The binder covers a surface of the target, a DUF6176 family protein from Halorubellus, where helices, strands and loops meet. Acidic side chains are plentiful there, mixed with aromatic and aliphatic ones.

Target sequence: MTEVQLARCEVRSGKEDRIRDWYETLANDRFSETAASLVSEGTLTESAFLQQNEGGASYLYVLMEWTDSDDAPPSADETLAIVEEHHDVLAETLVGEDWEELEPLGHMVNPER

Starting binder, a 77-residue minibinder: MSFLEELREAADDPERVAAVILRRADEGGEEQFRSSVREVSPLAAHALKRAVRKLREGKGDARETARRFIRRAGLNR

Predicted starting complex, target first:
Amino acid sequence: MTEVQLARCEVRSGKEDRIRDWYETLANDRFSETAASLVSEGTLTESAFLQQNEGGASYLYVLMEWTDSDDAPPSADETLAIVEEHHDVLAETLVGEDWEELEPLGHMVNPER
Amino acid sequence: MSFLEELREAADDPERVAAVILRRADEGGEEQFRSSVREVSPLAAHALKRAVRKLREGKGDARETARRFIRRAGLNR
Repeated sequence: MTEVQLARCEVRSGKEDRIRDWYETLANDRFSETAASLVSEGTLTESAFLQQNEGGASYLYVLMEWTDSDDAPPSADETLAIVEEHHDVLAETLVGEDWEELEPLGHMVNPER
Repeated sequence: MSFLEELREAADDPERVAAVILRRADEGGEEQFRSSVREVSPLAAHALKRAVRKLREGKGDARETARRFIRRAGLNR
């Protein structure tokens, strides 16, 4: 069985491009490090979305999917540099890192994936 | 004292962190635990859930489980 969590946080004014650039880095240039982090935590997917509102606050939405079993391989004891950098970027770009979790209504997974 | 404040106060002692995690997971059942997970960022939310499982099952070293959670949650920053 998989579980999902969707949360959002307000983005500091003017930091929208910093967040765009950082997630592009995570998904492309440094994907090997990103993938290692996902494997070590037992995360199936991490998806990030930016909502940039006209004349209002911007929001970063992060959707996480993971298995709720202990079948993931034991994570390495090493601290990955990309995890530390990710925390640093979020601290720079998000208002207070005050995450709001959205109410889950359903998680319908294709049984053949 | 909030869950996050307790974790930060205990962060220098992985065994104390493990005790805080277990106590919060055991108090109030699933609703209390879900409230505690909301205090942790999405980056650490499932790491907390997995730490609770490992600590309850007694698999592995509780100090190592807590130490890994401390690093993943950025408690030593």

Every structure and outcome here is computed rather than measured, with binding judged from the predicted interface. Each step makes one or two replacements in the template, the best design so far. The first template is the starting binder, which the model cannot place confidently on the target.

## Step 1: positions 53 and 59

R53H in helix 4 and K59L in a loop leave predicted affinity about the same. Both remove a positive charge, and the binder still has no reliable placement, so there are no contacts to compare. The template stays.

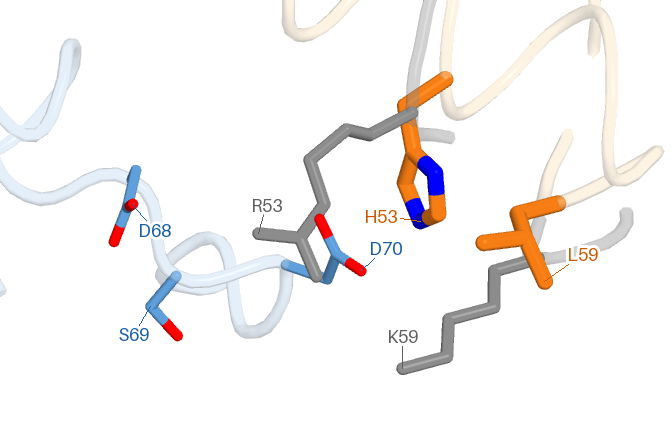
R53H and K59L near target Asp68, Ser69 and Asp70, with old side chains gray, new ones orange and target residues blue. Only one of the repeated predictions is pictured each time, with dashes for its possible hydrogen bonds; the text goes by what most predictions agree on, which may be fewer bonds.

## Step 2: position 38

R38L, in helix 3, is expected to help. The binder now takes a defined position, with Leu38 resting against target Glu101. A shorter, nonpolar side chain may settle here more easily than arginine, despite the acidic neighbor. This design becomes the template.

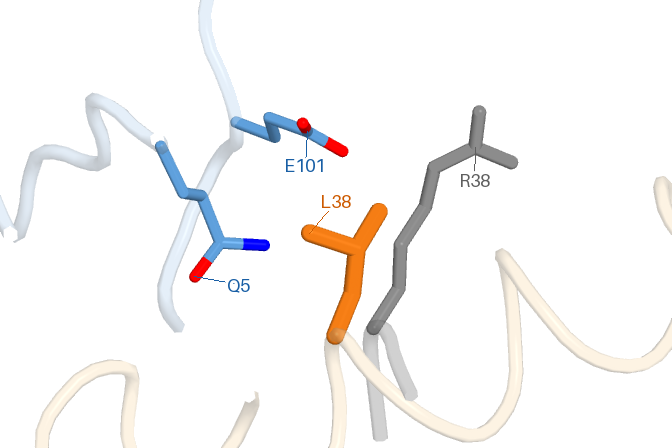
R38L with target Gln5 and Glu101.

## Step 3: position 39

With E39R, also in helix 3, predicted affinity decreases. Glu39 has no consistent partner, whereas Arg39 forms a backbone-to-backbone hydrogen bond with target Asp98. However, binder Leu43 loses its packing on target His86 and Leu90, and binder His46 its hydrogen bond to target Thr43. A gain at one edge seems to unseat helix 4, and the template is unchanged.

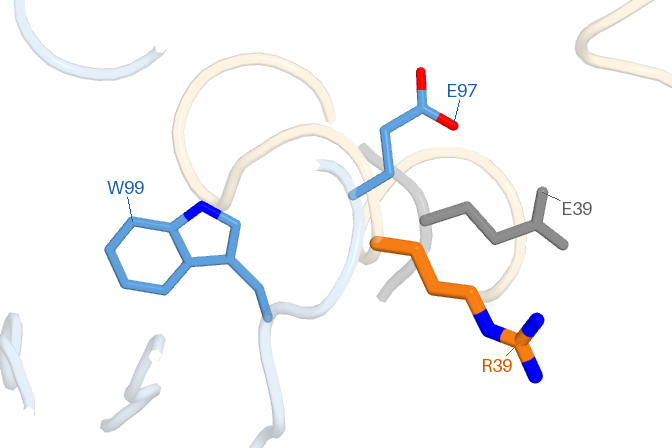
E39R with target Glu97 and Trp99.

## Step 4: positions 43 and 77

L43Y in helix 4, together with R77A at the C-terminus, is expected to hurt badly. In the template, Leu43 lies against target His86, His87 and Leu90, while Arg77 touches target His87 and forms a salt bridge with Asp88. The variant has no dependable placement, and either replacement could be responsible. Neither is kept.

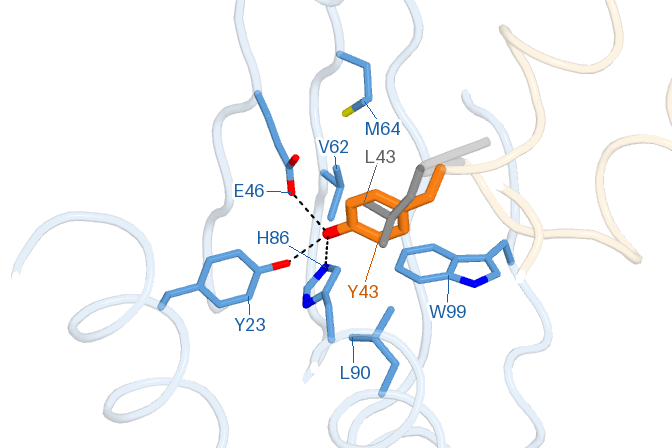
L43Y with target residues including Glu46, His86 and Leu90.

## Step 5: position 43

L43Y alone is expected to give a weaker binder. The tyrosine hydrogen-bonds to target Tyr23, Glu46 and His86, and adds packing on Val62, Met64 and Trp99. Yet binder Arg72 loses its salt bridge to target Glu46, and binder His46 and Arg68 lose hydrogen bonds. In this template, accommodating the ring apparently costs more than it returns, so Leu43 stays.

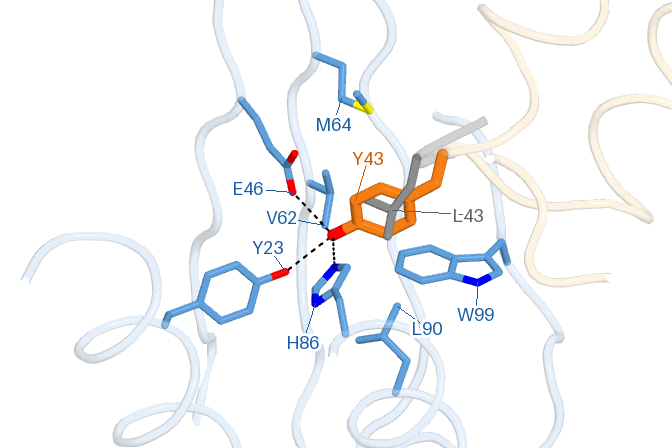
L43Y with target Tyr23, Glu46, Met64 and His86.

## Step 6: positions 43 and 54

Pairing L43Y with K54R, both in helix 4, makes the design less likely to bind, by the model. Tyr43 makes the same hydrogen bonds, and binder Arg72 again loses target Glu46. Position 54 only grazes the target, at Asp70 before and Ala72 after, so it seems to offer little compensation. The pair is dropped.

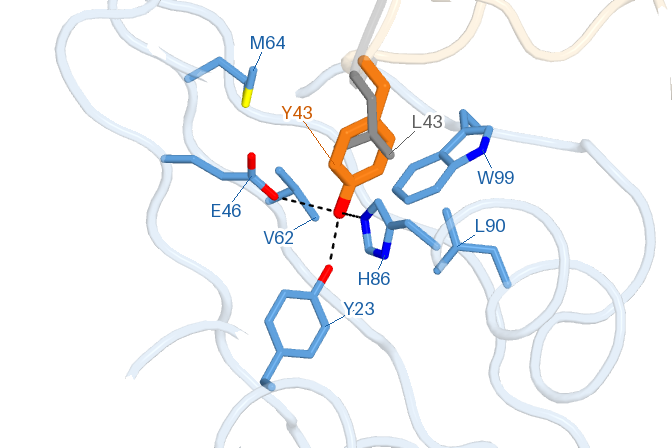
L43Y with target Glu46, His86, Leu90 and Trp99.

## Step 7: positions 38 and 46

L38F with H46R is expected to hurt. The template's Leu38 contacts target Glu101, and its His46, in helix 4, bonds to target Thr43 and leans on Trp66. With both side chains enlarged, the placement becomes uncertain. Crowding is plausible, though it cannot be assigned to either site, and the template stands.

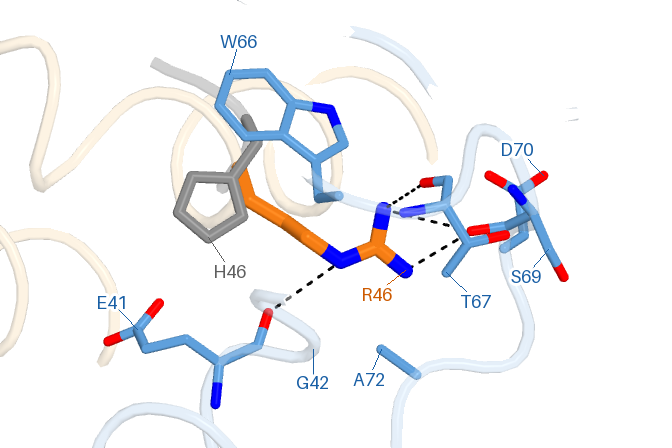
H46R with target Glu41, Trp66 and Asp70.

## Step 8: positions 39 and 45

Predicted affinity decreases when E39R is combined with A45S in helix 4. The model no longer settles on a placement, although Glu39 has no stable contact to lose and Ala45 only brushes target Gln5. The contacts do not explain this result, and both replacements are discarded.

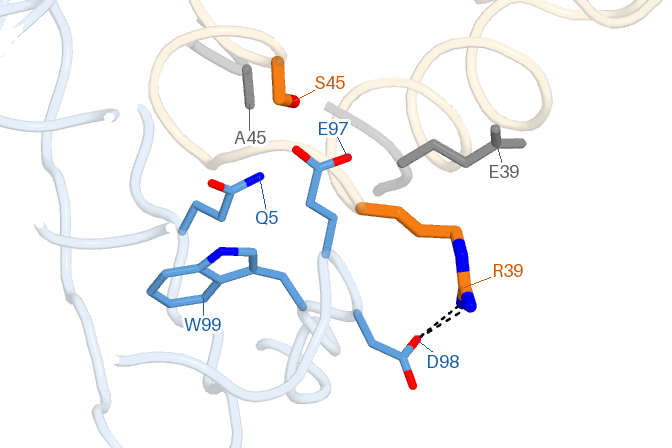
E39R and A45S with target Gln5, Asp98 and Trp99.

## Step 9: positions 8 and 53

R8Y in helix 1, with R53K, is expected to yield a weaker binder. Lys53 preserves the salt bridge to target Asp70, while Tyr8 gives up arginine's faint contact with target Glu97. Elsewhere, binder Arg72 trades its salt bridge with target Glu46 for a hydrogen bond to Ser40. Weaker charge pairing may be the cause, but neither replacement is isolated, and neither is retained.

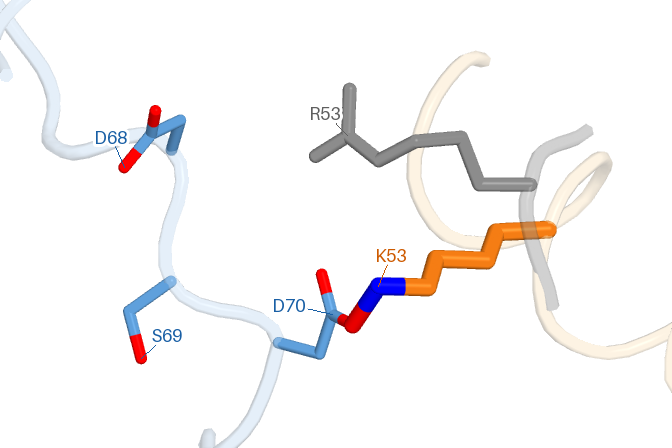
R53K with target Asp68, Ser69 and Asp70.

## Step 10: position 72

R72Q, in helix 5, lowers predicted affinity. Glutamine still lies against target Glu41, keeps the backbone hydrogen bond to His87 and adds a bond to the backbone of Ser40, but the salt bridge to Glu46 is gone. This acidic patch probably prefers a positive charge, and Arg72 remains.

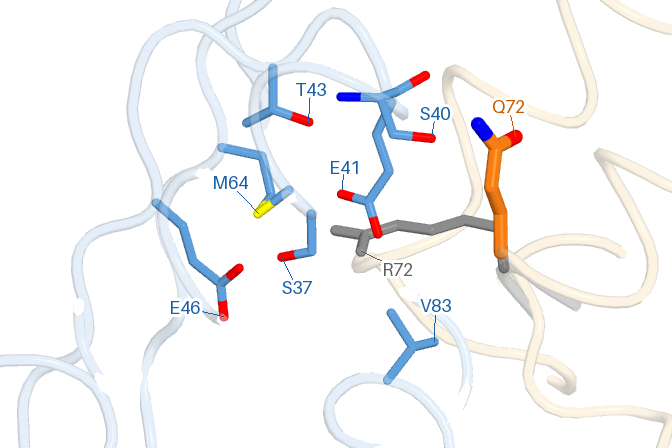
R72Q with target Ser40, Glu41 and Glu46.

## Step 11: positions 42 and 43

With P42T and L43Y, the design is far less likely to bind, by the model. Pro42, in the loop before helix 4, sits against target Ala7 and Trp99 in the template, while the variant cannot be placed with confidence. L43Y alone retains a placement, which casts suspicion on losing the proline. The template holds.

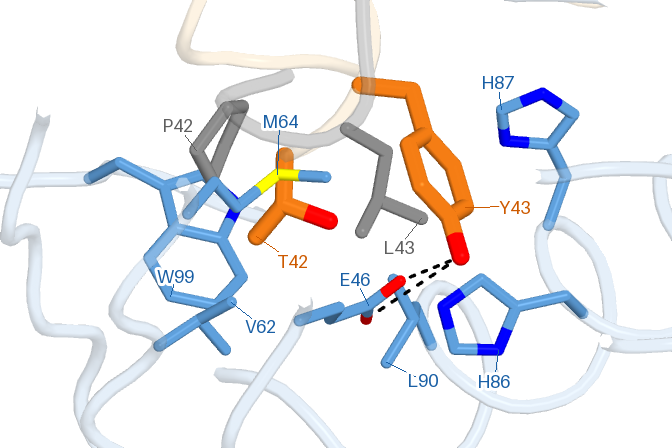
P42T and L43Y with target Met64, His86 and Trp99.

## Step 12: position 42

P42F is expected to hurt severely. The proline's packing on target Ala7 and Trp99 gives way to an uncertain placement. Since neither polar threonine nor bulky phenylalanine substitutes well, proline's compact ring and restricted backbone probably suit this turn. Pro42 stays.

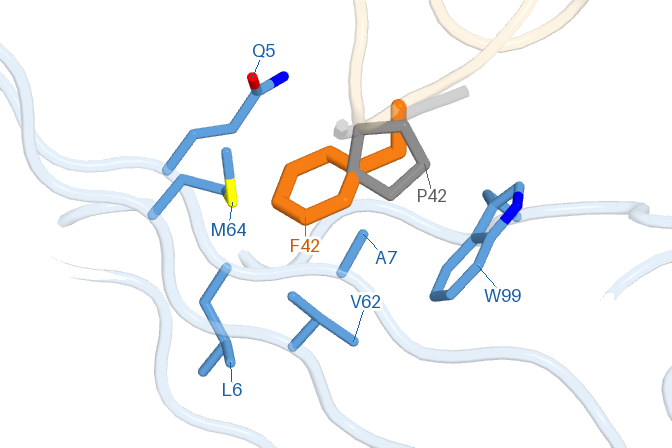
P42F with target Gln5, Ala7 and Trp99.

## Step 13: positions 39 and 43

When E39R and L43Y are made together, predicted affinity increases sharply. Arg39 forms backbone-to-backbone hydrogen bonds with target Asp98 and Trp99. Tyr43 bonds to target Glu46 and His86 and packs against both, along with Met64 and His87. Binder Arg34 and the backbone of Pro42 gain bonds to target Gln5, and binder Leu38 reaches target Trp99.

There are losses too: binder Pro42, His46 and Arg72 part from target Ala7, Thr43 and Glu46, respectively. Each replacement is unfavorable alone, so the two seem to support a shifted fit that neither achieves separately. Both enter the template.

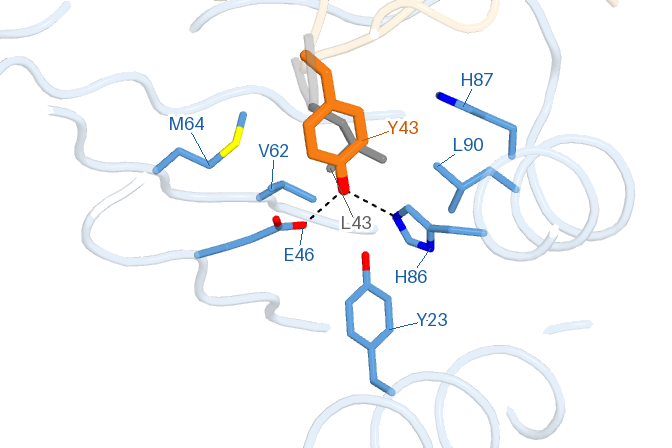
L43Y with target Glu46, Met64, His86 and His87.

## Step 14: position 72

R72F is expected to give a weaker binder than the new template. Phenylalanine keeps arginine's contacts with target Glu41 and His87 and adds packing on Leu80 and Val83, but binder Arg71 loses a backbone hydrogen bond to target His87. The added nonpolar contact apparently cannot make up for that bond and the lost charge. Arg72 is kept.

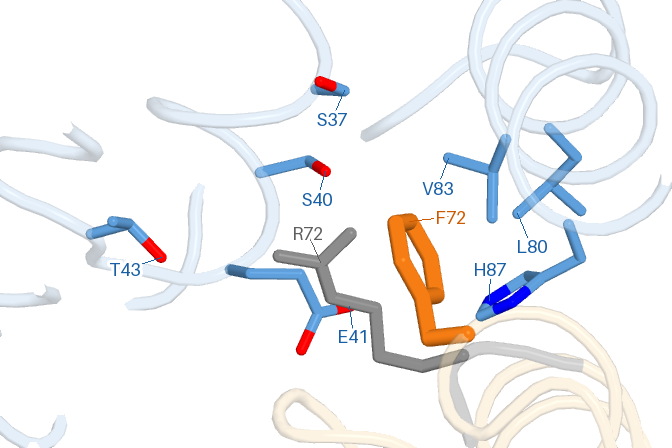
R72F with target Glu41, Leu80, Val83 and His87.

## Step 15: position 72

On this template, R72Q again decreases predicted affinity. Its own contacts match arginine's, but binder Arg68 loses a salt bridge to target Glu41, binder Arg50 stops packing there, and binder Leu38 leaves target Trp99. Even without a salt bridge of its own, Arg72 may help hold the binder over this acidic patch, and it stays.

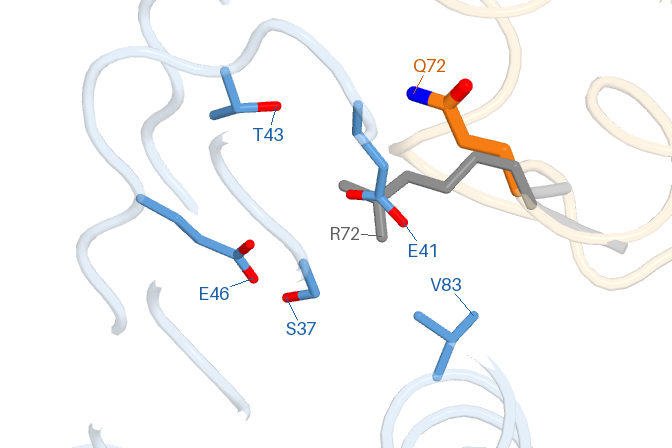
R72Q with target Glu41, Thr43 and Glu46.

## Step 16: position 4

L4I, in helix 1, is expected to help. Neither side chain makes lasting contact with the target, and binder His46 and Arg53 even lose hydrogen bonds to its backbone, so the contacts do not account for the gain. An effect on the binder's own packing is possible. Ile4 is carried forward.

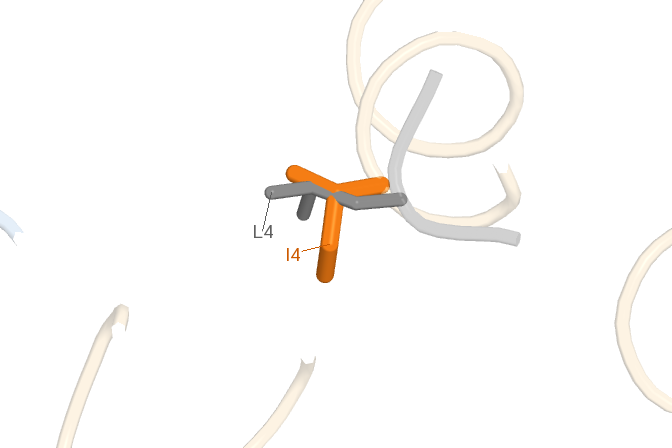
L4I, with no target residue close enough to be drawn.

## What the predictions favor

The best design carries L4I, R38L, E39R and L43Y. It has a confidently modelled interface and is expected to be a much stronger binder than the starting design.

Final sequence: MSFIEELREAADDPERVAAVILRRADEGGEEQFRSSVLRVSPYAAHALKRAVRKLREGKGDARETARRFIRRAGLNR

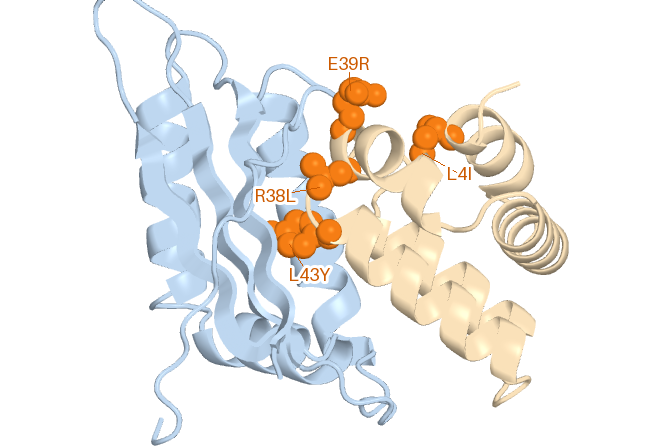
The final complex, with the target pale blue, the binder pale orange and side chains that differ from the start as orange spheres.

The predictions favor a compact core running from helix 3 into helix 4. It has leucine at binder position 38, lying on target Gln5 and Trp99 to Glu101, and proline at 42, against target Trp99. Arginine at 39 and tyrosine at 43 are favored as a pair, the first making backbone bonds to target Asp98 and Trp99, the second offering a ring and hydroxyl to target Glu46 and His86. Binder His46 adds packing and a hydrogen bond at target Trp66.

Positive side chains surround this core. Binder Arg8, Arg34, Lys49, Arg50, Arg53, Arg71 and Arg77 pair with target Glu97, Glu101, Glu3, Glu41, Asp70, Glu84 and Asp88, respectively, although none is tested alone.

The model disfavors replacing Pro42, putting glutamine or phenylalanine at 72, enlarging 38 and 46 together, and introducing Arg39 or Tyr43 without the other. Extra contacts at one position are not enough if the rest of the interface loosens.